The target is DNA polymerase III subunit delta from Alphaproteobacteria.

Target sequence: MSELFSLVAELRRPRLLIRAARAGLQEYNRNRDLKRLTRLADAPSPDRALRLLIEEEARIEATRKAGEAGYSLSRHIELLIAMMGELRLLPRPNGA

Starting nanobody, numbered sequentially rather than by an antibody scheme: EVQLVESGGGLVQAGGSLRLSCVASGINIENHPMAWYRQPPGNERDWVATIEGPNPYYADSVKGRFTVSRDNAKNTLYLQMNSLEPEDTATYYCWDSHENIWGQGTLVTVSS

The two are predicted to dock like this:
Amino acid sequence: MSELFSLVAELRRPRLLIRAARAGLQEYNRNRDLKRLTRLADAPSPDRALRLLIEEEARIEATRKAGEAGYSLSRHIELLIAMMGELRLLPRPNGA
Amino acid sequence: EVQLVESGGGLVQAGGSLRLSCVASGINIENHPMAWYRQPPGNERDWVATIEGPNPYYADSVKGRFTVSRDNAKNTLYLQMNSLEPEDTATYYCWDSHENIWGQGTLVTVSS
């Protein structure tokens, strides 16, 4: 579904945050990481996982912009890593 | 020319087993994620299983019953399907993440 690719492509985040997430992508393992990040018993499909991650990332981004004391840089990077990892597993629209 | 060709589908009774194959040509399947999807009659294409490096991943509905694997020497992706249920009836497709291409599909029909 192209909607998910567009949503991720439109994200505007600090460059260092994106670079940290790309560096962590090599060690991403969805069986290990998604249960914790999504709070589900088993890892969902890549499509469902990405939808949940986008929602949670949006919530944590709001706390970053608001300067809230509860903001976690490490959790934000983990969410971005997972989003990149799941996006790689999704078929791209129209064989692009 | 890059091509994926699925085979091994057919009619099977509930509780039975089938092994699907996806032979790739024009690409080396070893270096990127490969996946099986299925499209039940009248429904959208659903994710079944992915293999990324040594790590297999499965949809909840097939976990414990299906096994994805690959044979790099034969450039072939496999899906071993055990304990088949009527709900597994679908056309099964192989997908290559690098070229973003699909095979033609192979029909699996599970009768009760």

Every structure and outcome described here is a computational prediction, not a measurement.

## Mutant 1: E52D

In the binder's CDR2, E52 forms a salt bridge with target R88. E52D shortens the side chain by one carbon, and the mutant ranks higher than the starting design. D52 keeps the salt bridge, perhaps holding the charge in place with less flexibility to give up. This becomes the running best.

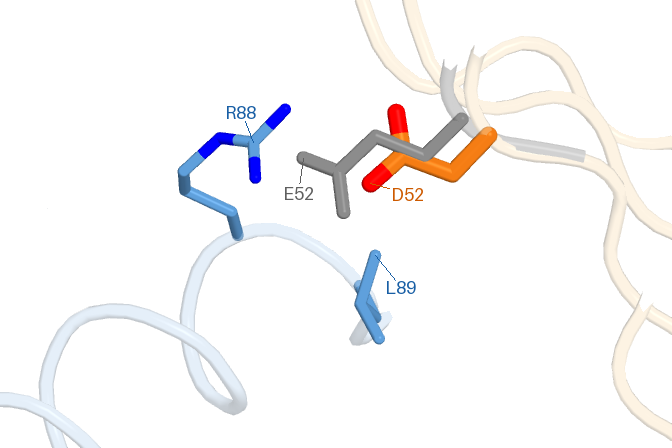
E52D beside target R88 and L89, with the old side chain gray, the new one orange and target residues blue. Each close-up shows one of several predicted models, with close polar atoms joined by dashes; the text follows the consensus of the predictions, so the two can differ.

## Mutant 2: Y57N+N100Q

Y57 in CDR2 rests against target R30 and N31. N100 in CDR3 hydrogen-bonds to the backbone of target R92 and touches R92 and G95. Y57N+N100Q is inferior by the score and is dropped.

N57 touches target R30 and bonds to N31, while Q100 bonds to the target backbone at L90 and R92. However, binder S97 and H98 lose their backbone hydrogen bonds to R92, which may outweigh the new ones.

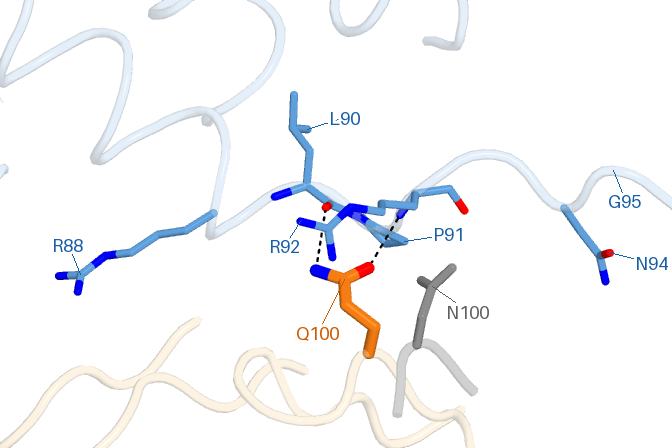
N100Q among target R88, L90, P91, R92, N94 and G95.

## Mutant 3: M34N+Y57S

M34N+Y57S changes a CDR1 residue with no steady target contact and removes the ring lying against target R30 and N31. The result is a predicted gain, and both mutations are carried forward.

N34 also makes no steady contact, whereas S57 touches R30 and hydrogen-bonds to it. A small polar group may suit this polar patch better than a ring, though the two mutations' effects cannot be separated.

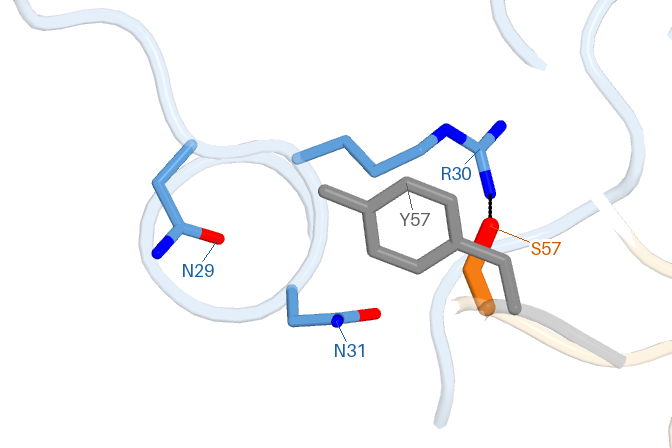
Y57S beside target N29, R30 and N31.

## Mutant 4: W95R+N100A

W95 in CDR3 lies across target L89, L90 and P91, and binder N100 bonds to the backbone of target R92. W95R+N100A ranks far lower than the running best.

R95 touches P91 and bonds to the L90 backbone, but brings a positive charge near R92. A100 still touches R92 without the hydrogen bond, and binder S97 loses its bond too. Repulsion and lost contacts probably outweigh a new contact between binder T50 and target L89.

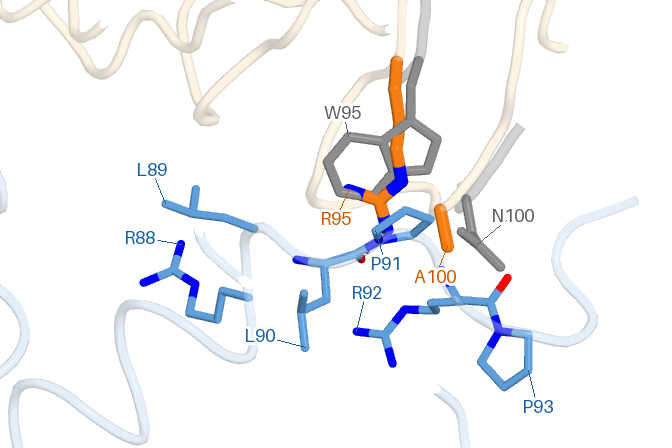
W95R+N100A along target residues R88 to P93.

## Mutant 5: S57N

S57N enlarges the serine that touches and hydrogen-bonds to target R30. The mutation is predicted to be harmful, so serine stays. N57 reaches R30 without bonding to it, and neighboring binder P56 loses its backbone hydrogen bond to target N31. Polarity alone seems insufficient here, and side-chain length probably matters too.

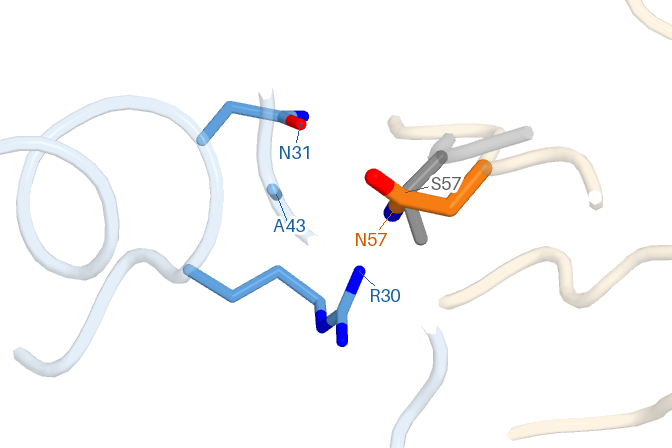
S57N with target R30, N31 and A43.

## Mutant 6: P56G+S97A

P56 in CDR2 and S97 in CDR3 make backbone hydrogen bonds to target N31 and R92, respectively. P56G+S97A ranks about level with the running best and is not adopted.

Both bonds survive, and binder framework residue W47 gains contact with target P44. Bonds made through the main chain need no particular side chain, which may explain the tolerance.

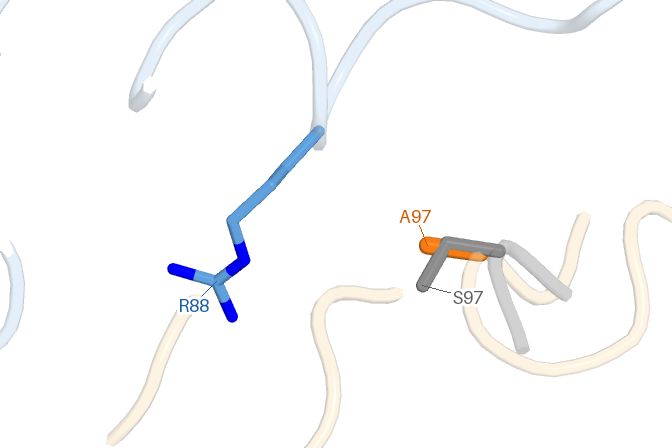
S97A near target R88.

## Mutant 7: W95M+S97R

W95M+S97R replaces the ring covering target L89, L90 and P91, along with the serine that makes a backbone bond to target R92. By the model, this mutant is far less likely to bind. It has no reliable placement on the target, so its contacts cannot explain the result. One possibility is that flexible methionine substitutes poorly for a broad, rigid ring.

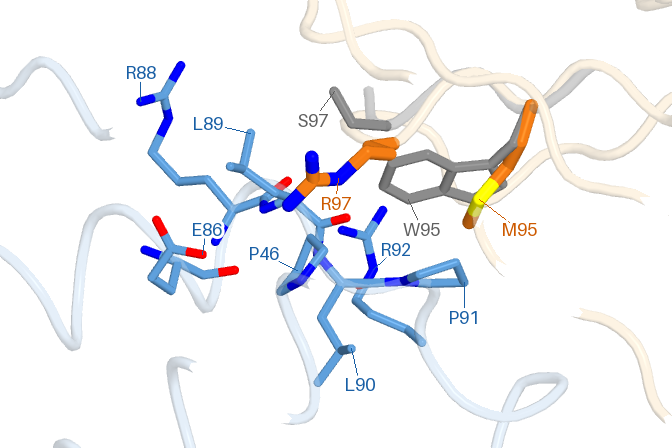
W95M+S97R laid onto the earlier design's pose, with target P46, E86 and R88 to R92.

## Mutant 8: S57W

S57W puts the largest side chain where serine bonds to target R30. The outcome is a predicted loss.

W57 lies against target R30 and N31 and bonds to N31, but the backbone bond from binder P56 disappears. Target R88 also loses its contact with binder P33 and its salt bridge with binder D52. The added bulk may shift the binder enough to disturb other parts of the interface.

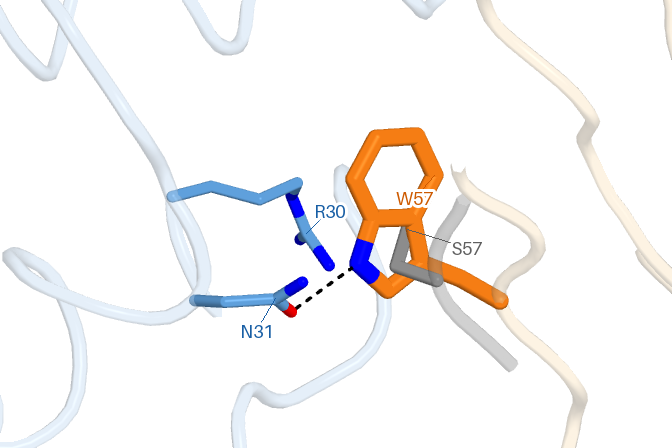
S57W beside target R30 and N31.

## Mutant 9: P33D+W95F

P33 in CDR1 touches target R88 and L89, while binder W95 spans target L89 to P91. P33D+W95F is far inferior by the score.

D33 forms a salt bridge with R88 and still touches L89, but F95 reaches only L90 and P91. The smaller ring may leave L89 poorly covered, or a charge may be unwelcome beside that leucine. A new salt bridge does not guarantee a gain.

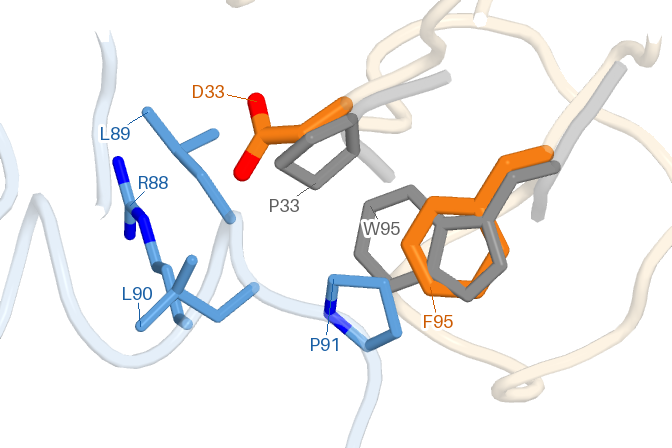
P33D+W95F with target R88, L89, L90 and P91.

## Mutant 10: D52T

D52T swaps the acidic partner of target R88 for a neutral residue of similar size. The mutant ranks lower. T52 only grazes target L89, the salt bridge is gone, and binder P33 loses contact with R88. Because this is a single mutation, it offers fairly direct evidence that the negative charge is useful.

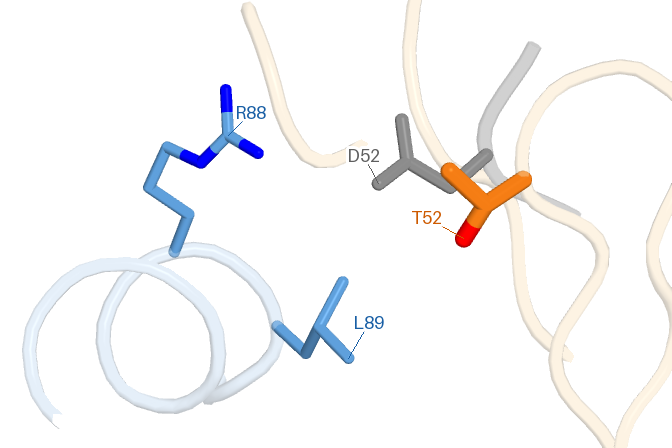
D52T beside target R88 and L89.

## Mutant 11: D52I+W95T

D52I+W95T places branched side chains where aspartate pairs with target R88 and tryptophan covers target L89 to P91. A large predicted loss follows. The model settles on no dependable binding arrangement, so new contacts cannot be read. Removing a charge pair and a broad nonpolar surface together is a plausible cause.

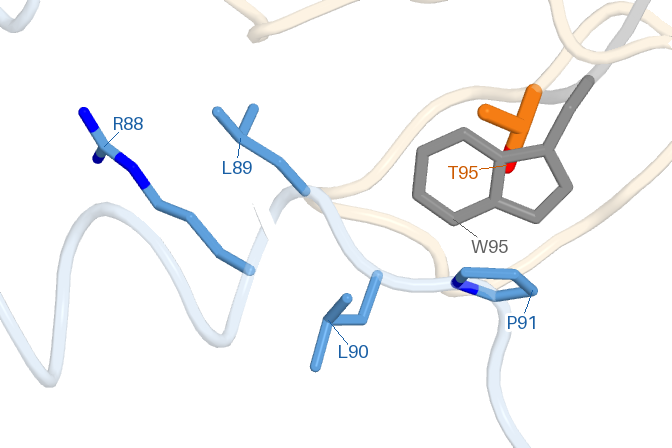
W95T with target R88, L89, L90 and P91.

## Mutant 12: S57Q+W95T

S57 bonds to target R30, and binder W95 sits on target L89, L90 and P91. S57Q+W95T is predicted to be very harmful. The binder's position is again too uncertain for contacts to explain why. Two separate patches change at once, and either mutation could be responsible.

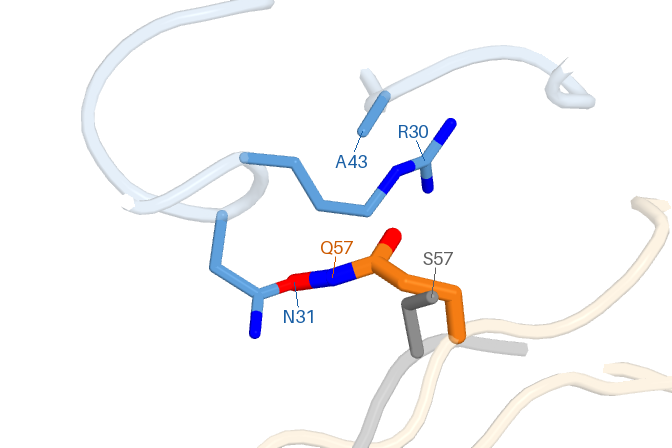
S57Q near target R30, N31 and A43.

## Mutant 13: D52W+S97R

D52W+S97R replaces the salt-bridge partner of target R88 and the serine with a backbone bond to target R92. The model rates this mutant less likely to bind.

W52 touches target G85, R88 and L89. Binder T50 gains contact with L89, while binder P33 loses R88. R97 touches R88 and bonds to its backbone, but sets two positive charges close together. The extra packing apparently cannot offset trading attraction for repulsion.

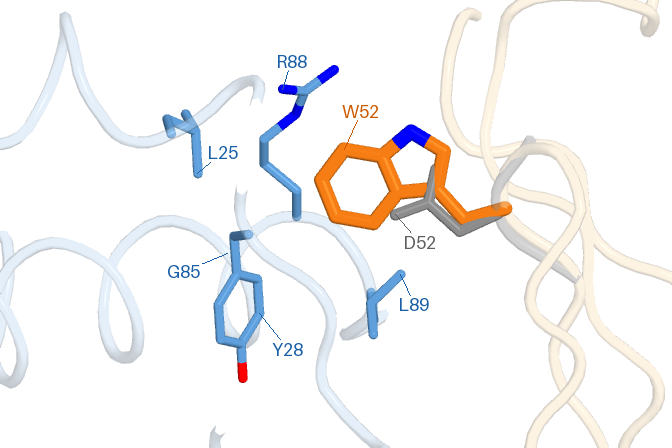
D52W among target L25, Y28, G85, R88 and L89.

## Mutant 14: P33A+H98E

P33 rests on target R88 and L89, and H98 in CDR3 makes a backbone hydrogen bond to target R92. P33A+H98E is superior by the score and becomes the running best.

A33 only brushes R88 and L89, while E98 trades the backbone bond for a salt bridge with R88. In the binder framework, W47 gains contact with target P44, and K63 with target D42. A further acid beside R88 is a plausible explanation, although neither mutation is tested alone.

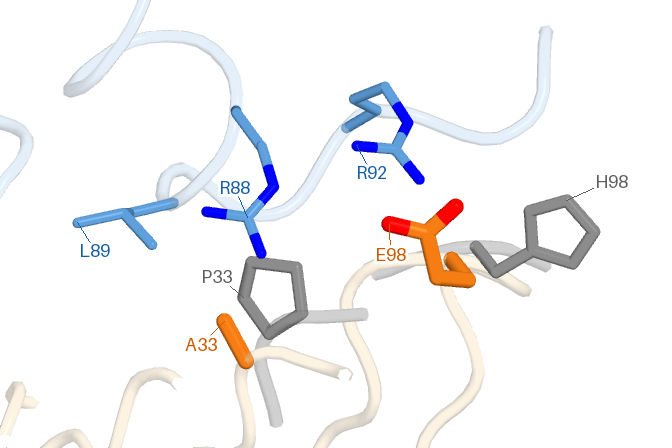
P33A+H98E with target R88, L89 and R92.

## Mutant 15: A33V+T50S

A33 lightly touches target R88 and L89, and T50 in CDR2 just reaches L89. A33V+T50S ranks lower than the new running best.

V33 settles against L89, but S50 has no steady contact. Binder W47 loses target P44, binder D52 loses its contact with L89, and binder S57 loses its bond to target R30. Even modest size changes near L89 may alter how the binder sits.

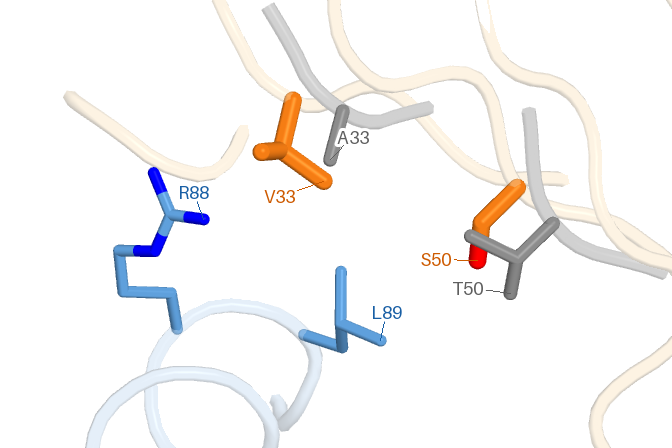
A33V+T50S beside target R88 and L89.

## Mutant 16: P56G+S57Y

P56 makes a backbone bond to target N31, and S57 bonds to target R30. P56G+S57Y, which restores the original tyrosine, brings a large predicted loss.

Y57 lies against R30 and N31 without the hydrogen bond, and G56 scarcely reaches N31. Binder E98 gains a backbone bond to target R92, but binder W47, D52 and K63 lose their packing against target P44, L89 and D42, respectively. Since P56G is tolerated in mutant 6, tyrosine's bulk is the likelier cause.

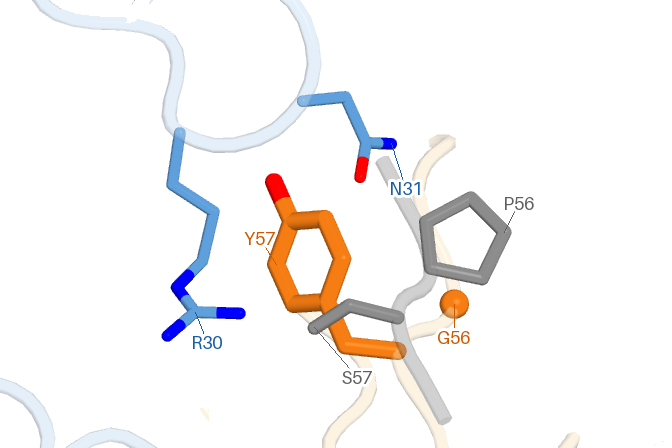
P56G+S57Y beside target R30 and N31.

## Mutant 17: S57Q+W95F

S57Q+W95F lengthens the residue bonded to target R30 and shrinks the ring on target L89 to P91. The pair ranks far lower. No trustworthy complex emerges, leaving no contacts to interpret. Both mutations have so far appeared only in pairs, so their separate costs are unclear.

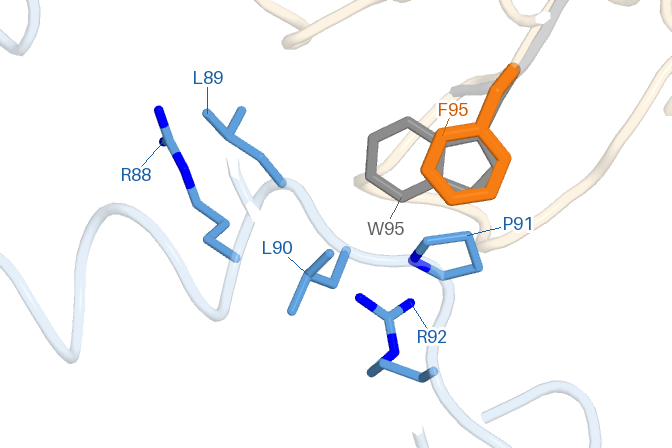
W95F along target residues R88 to R92.

## Mutant 18: W95Y

W95Y alone puts a smaller, more polar ring where tryptophan covers target L89, L90 and P91. By the score, the mutant is inferior.

Y95 retains only P91, and binder D52 also loses L89, though binder E98 gains a backbone bond to target R92. Aromatic character alone seems insufficient, and this nonpolar stretch probably needs the breadth of tryptophan's double ring.

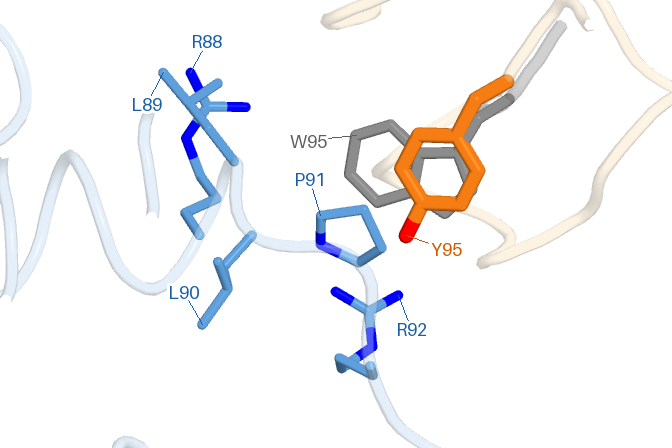
W95Y along target residues R88 to R92.

## Mutant 19: S57Q

S57Q by itself replaces the serine bonded to target R30 with a longer amide. It is predicted to be very harmful.

Q57 bonds to target N31 instead, and binder P56 loses its backbone bond there. Binder W47 and D52 also lose target P44 and L89, respectively. The longer side chain may displace CDR2, and it could account for much of the loss in mutants 12 and 17.

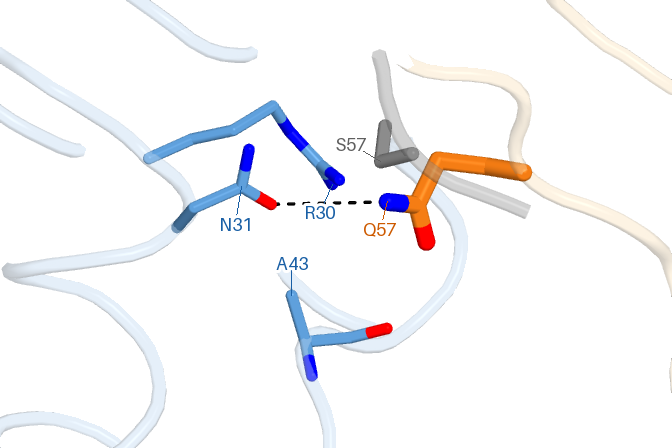
S57Q with target R30, N31 and A43.

## The final design

The best design overall is mutant 14, which carries P33A+M34N+E52D+Y57S+H98E. It ranks far higher than the start, and its interface is predicted with confidence.

Final sequence: EVQLVESGGGLVQAGGSLRLSCVASGINIENHANAWYRQPPGNERDWVATIDGPNPSYADSVKGRFTVSRDNAKNTLYLQMNSLEPEDTATYYCWDSEENIWGQGTLVTVSS

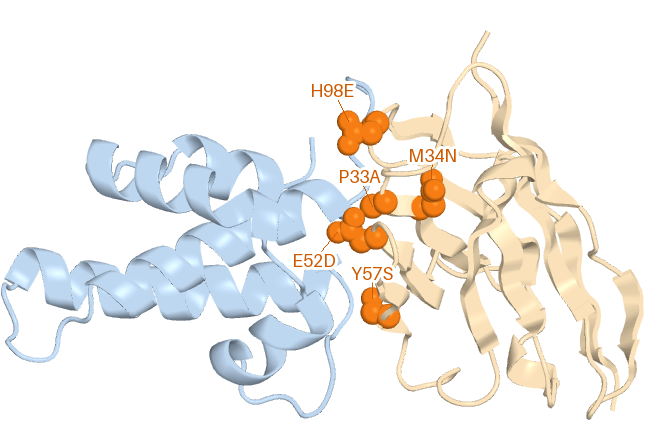
The final complex, with the target pale blue, the binder pale orange and side chains that differ from the start as orange spheres.

## What this target wants

The predictions favor a broad nonpolar surface over target L89, L90 and P91. Binder W95 supplies it, with the unchanged framework residues Y37 and W102 also on P91. Every mutant lacking W95 ranks lower, although only W95Y isolates the position.

Around target R88, they favor negative charge from binder D52 and E98, with aspartate preferred to glutamate at 52. Placement seems to matter, since the mutant with an acid at binder position 33 fares poorly, albeit alongside W95F. A33 and N34 belong to the best design, but their individual value is unknown.

Beside target R30 and N31, they favor a small hydrogen-bonding residue at binder position 57. Serine bonds to R30 while allowing binder P56 its backbone bond to N31. Elsewhere, binder S97 and N100 hydrogen-bond to target R92, and N100 also to target N94. Binder W47 lies along target P44 to P46, and binder K63 pairs with target D42, where the nearby like charge of binder D60 remains untested.

The predictions argue against shrinking binder position 95, enlarging 57, removing the charge at 52, or placing arginine near target R88 and R92. A new local contact tends not to pay when it costs established contacts elsewhere.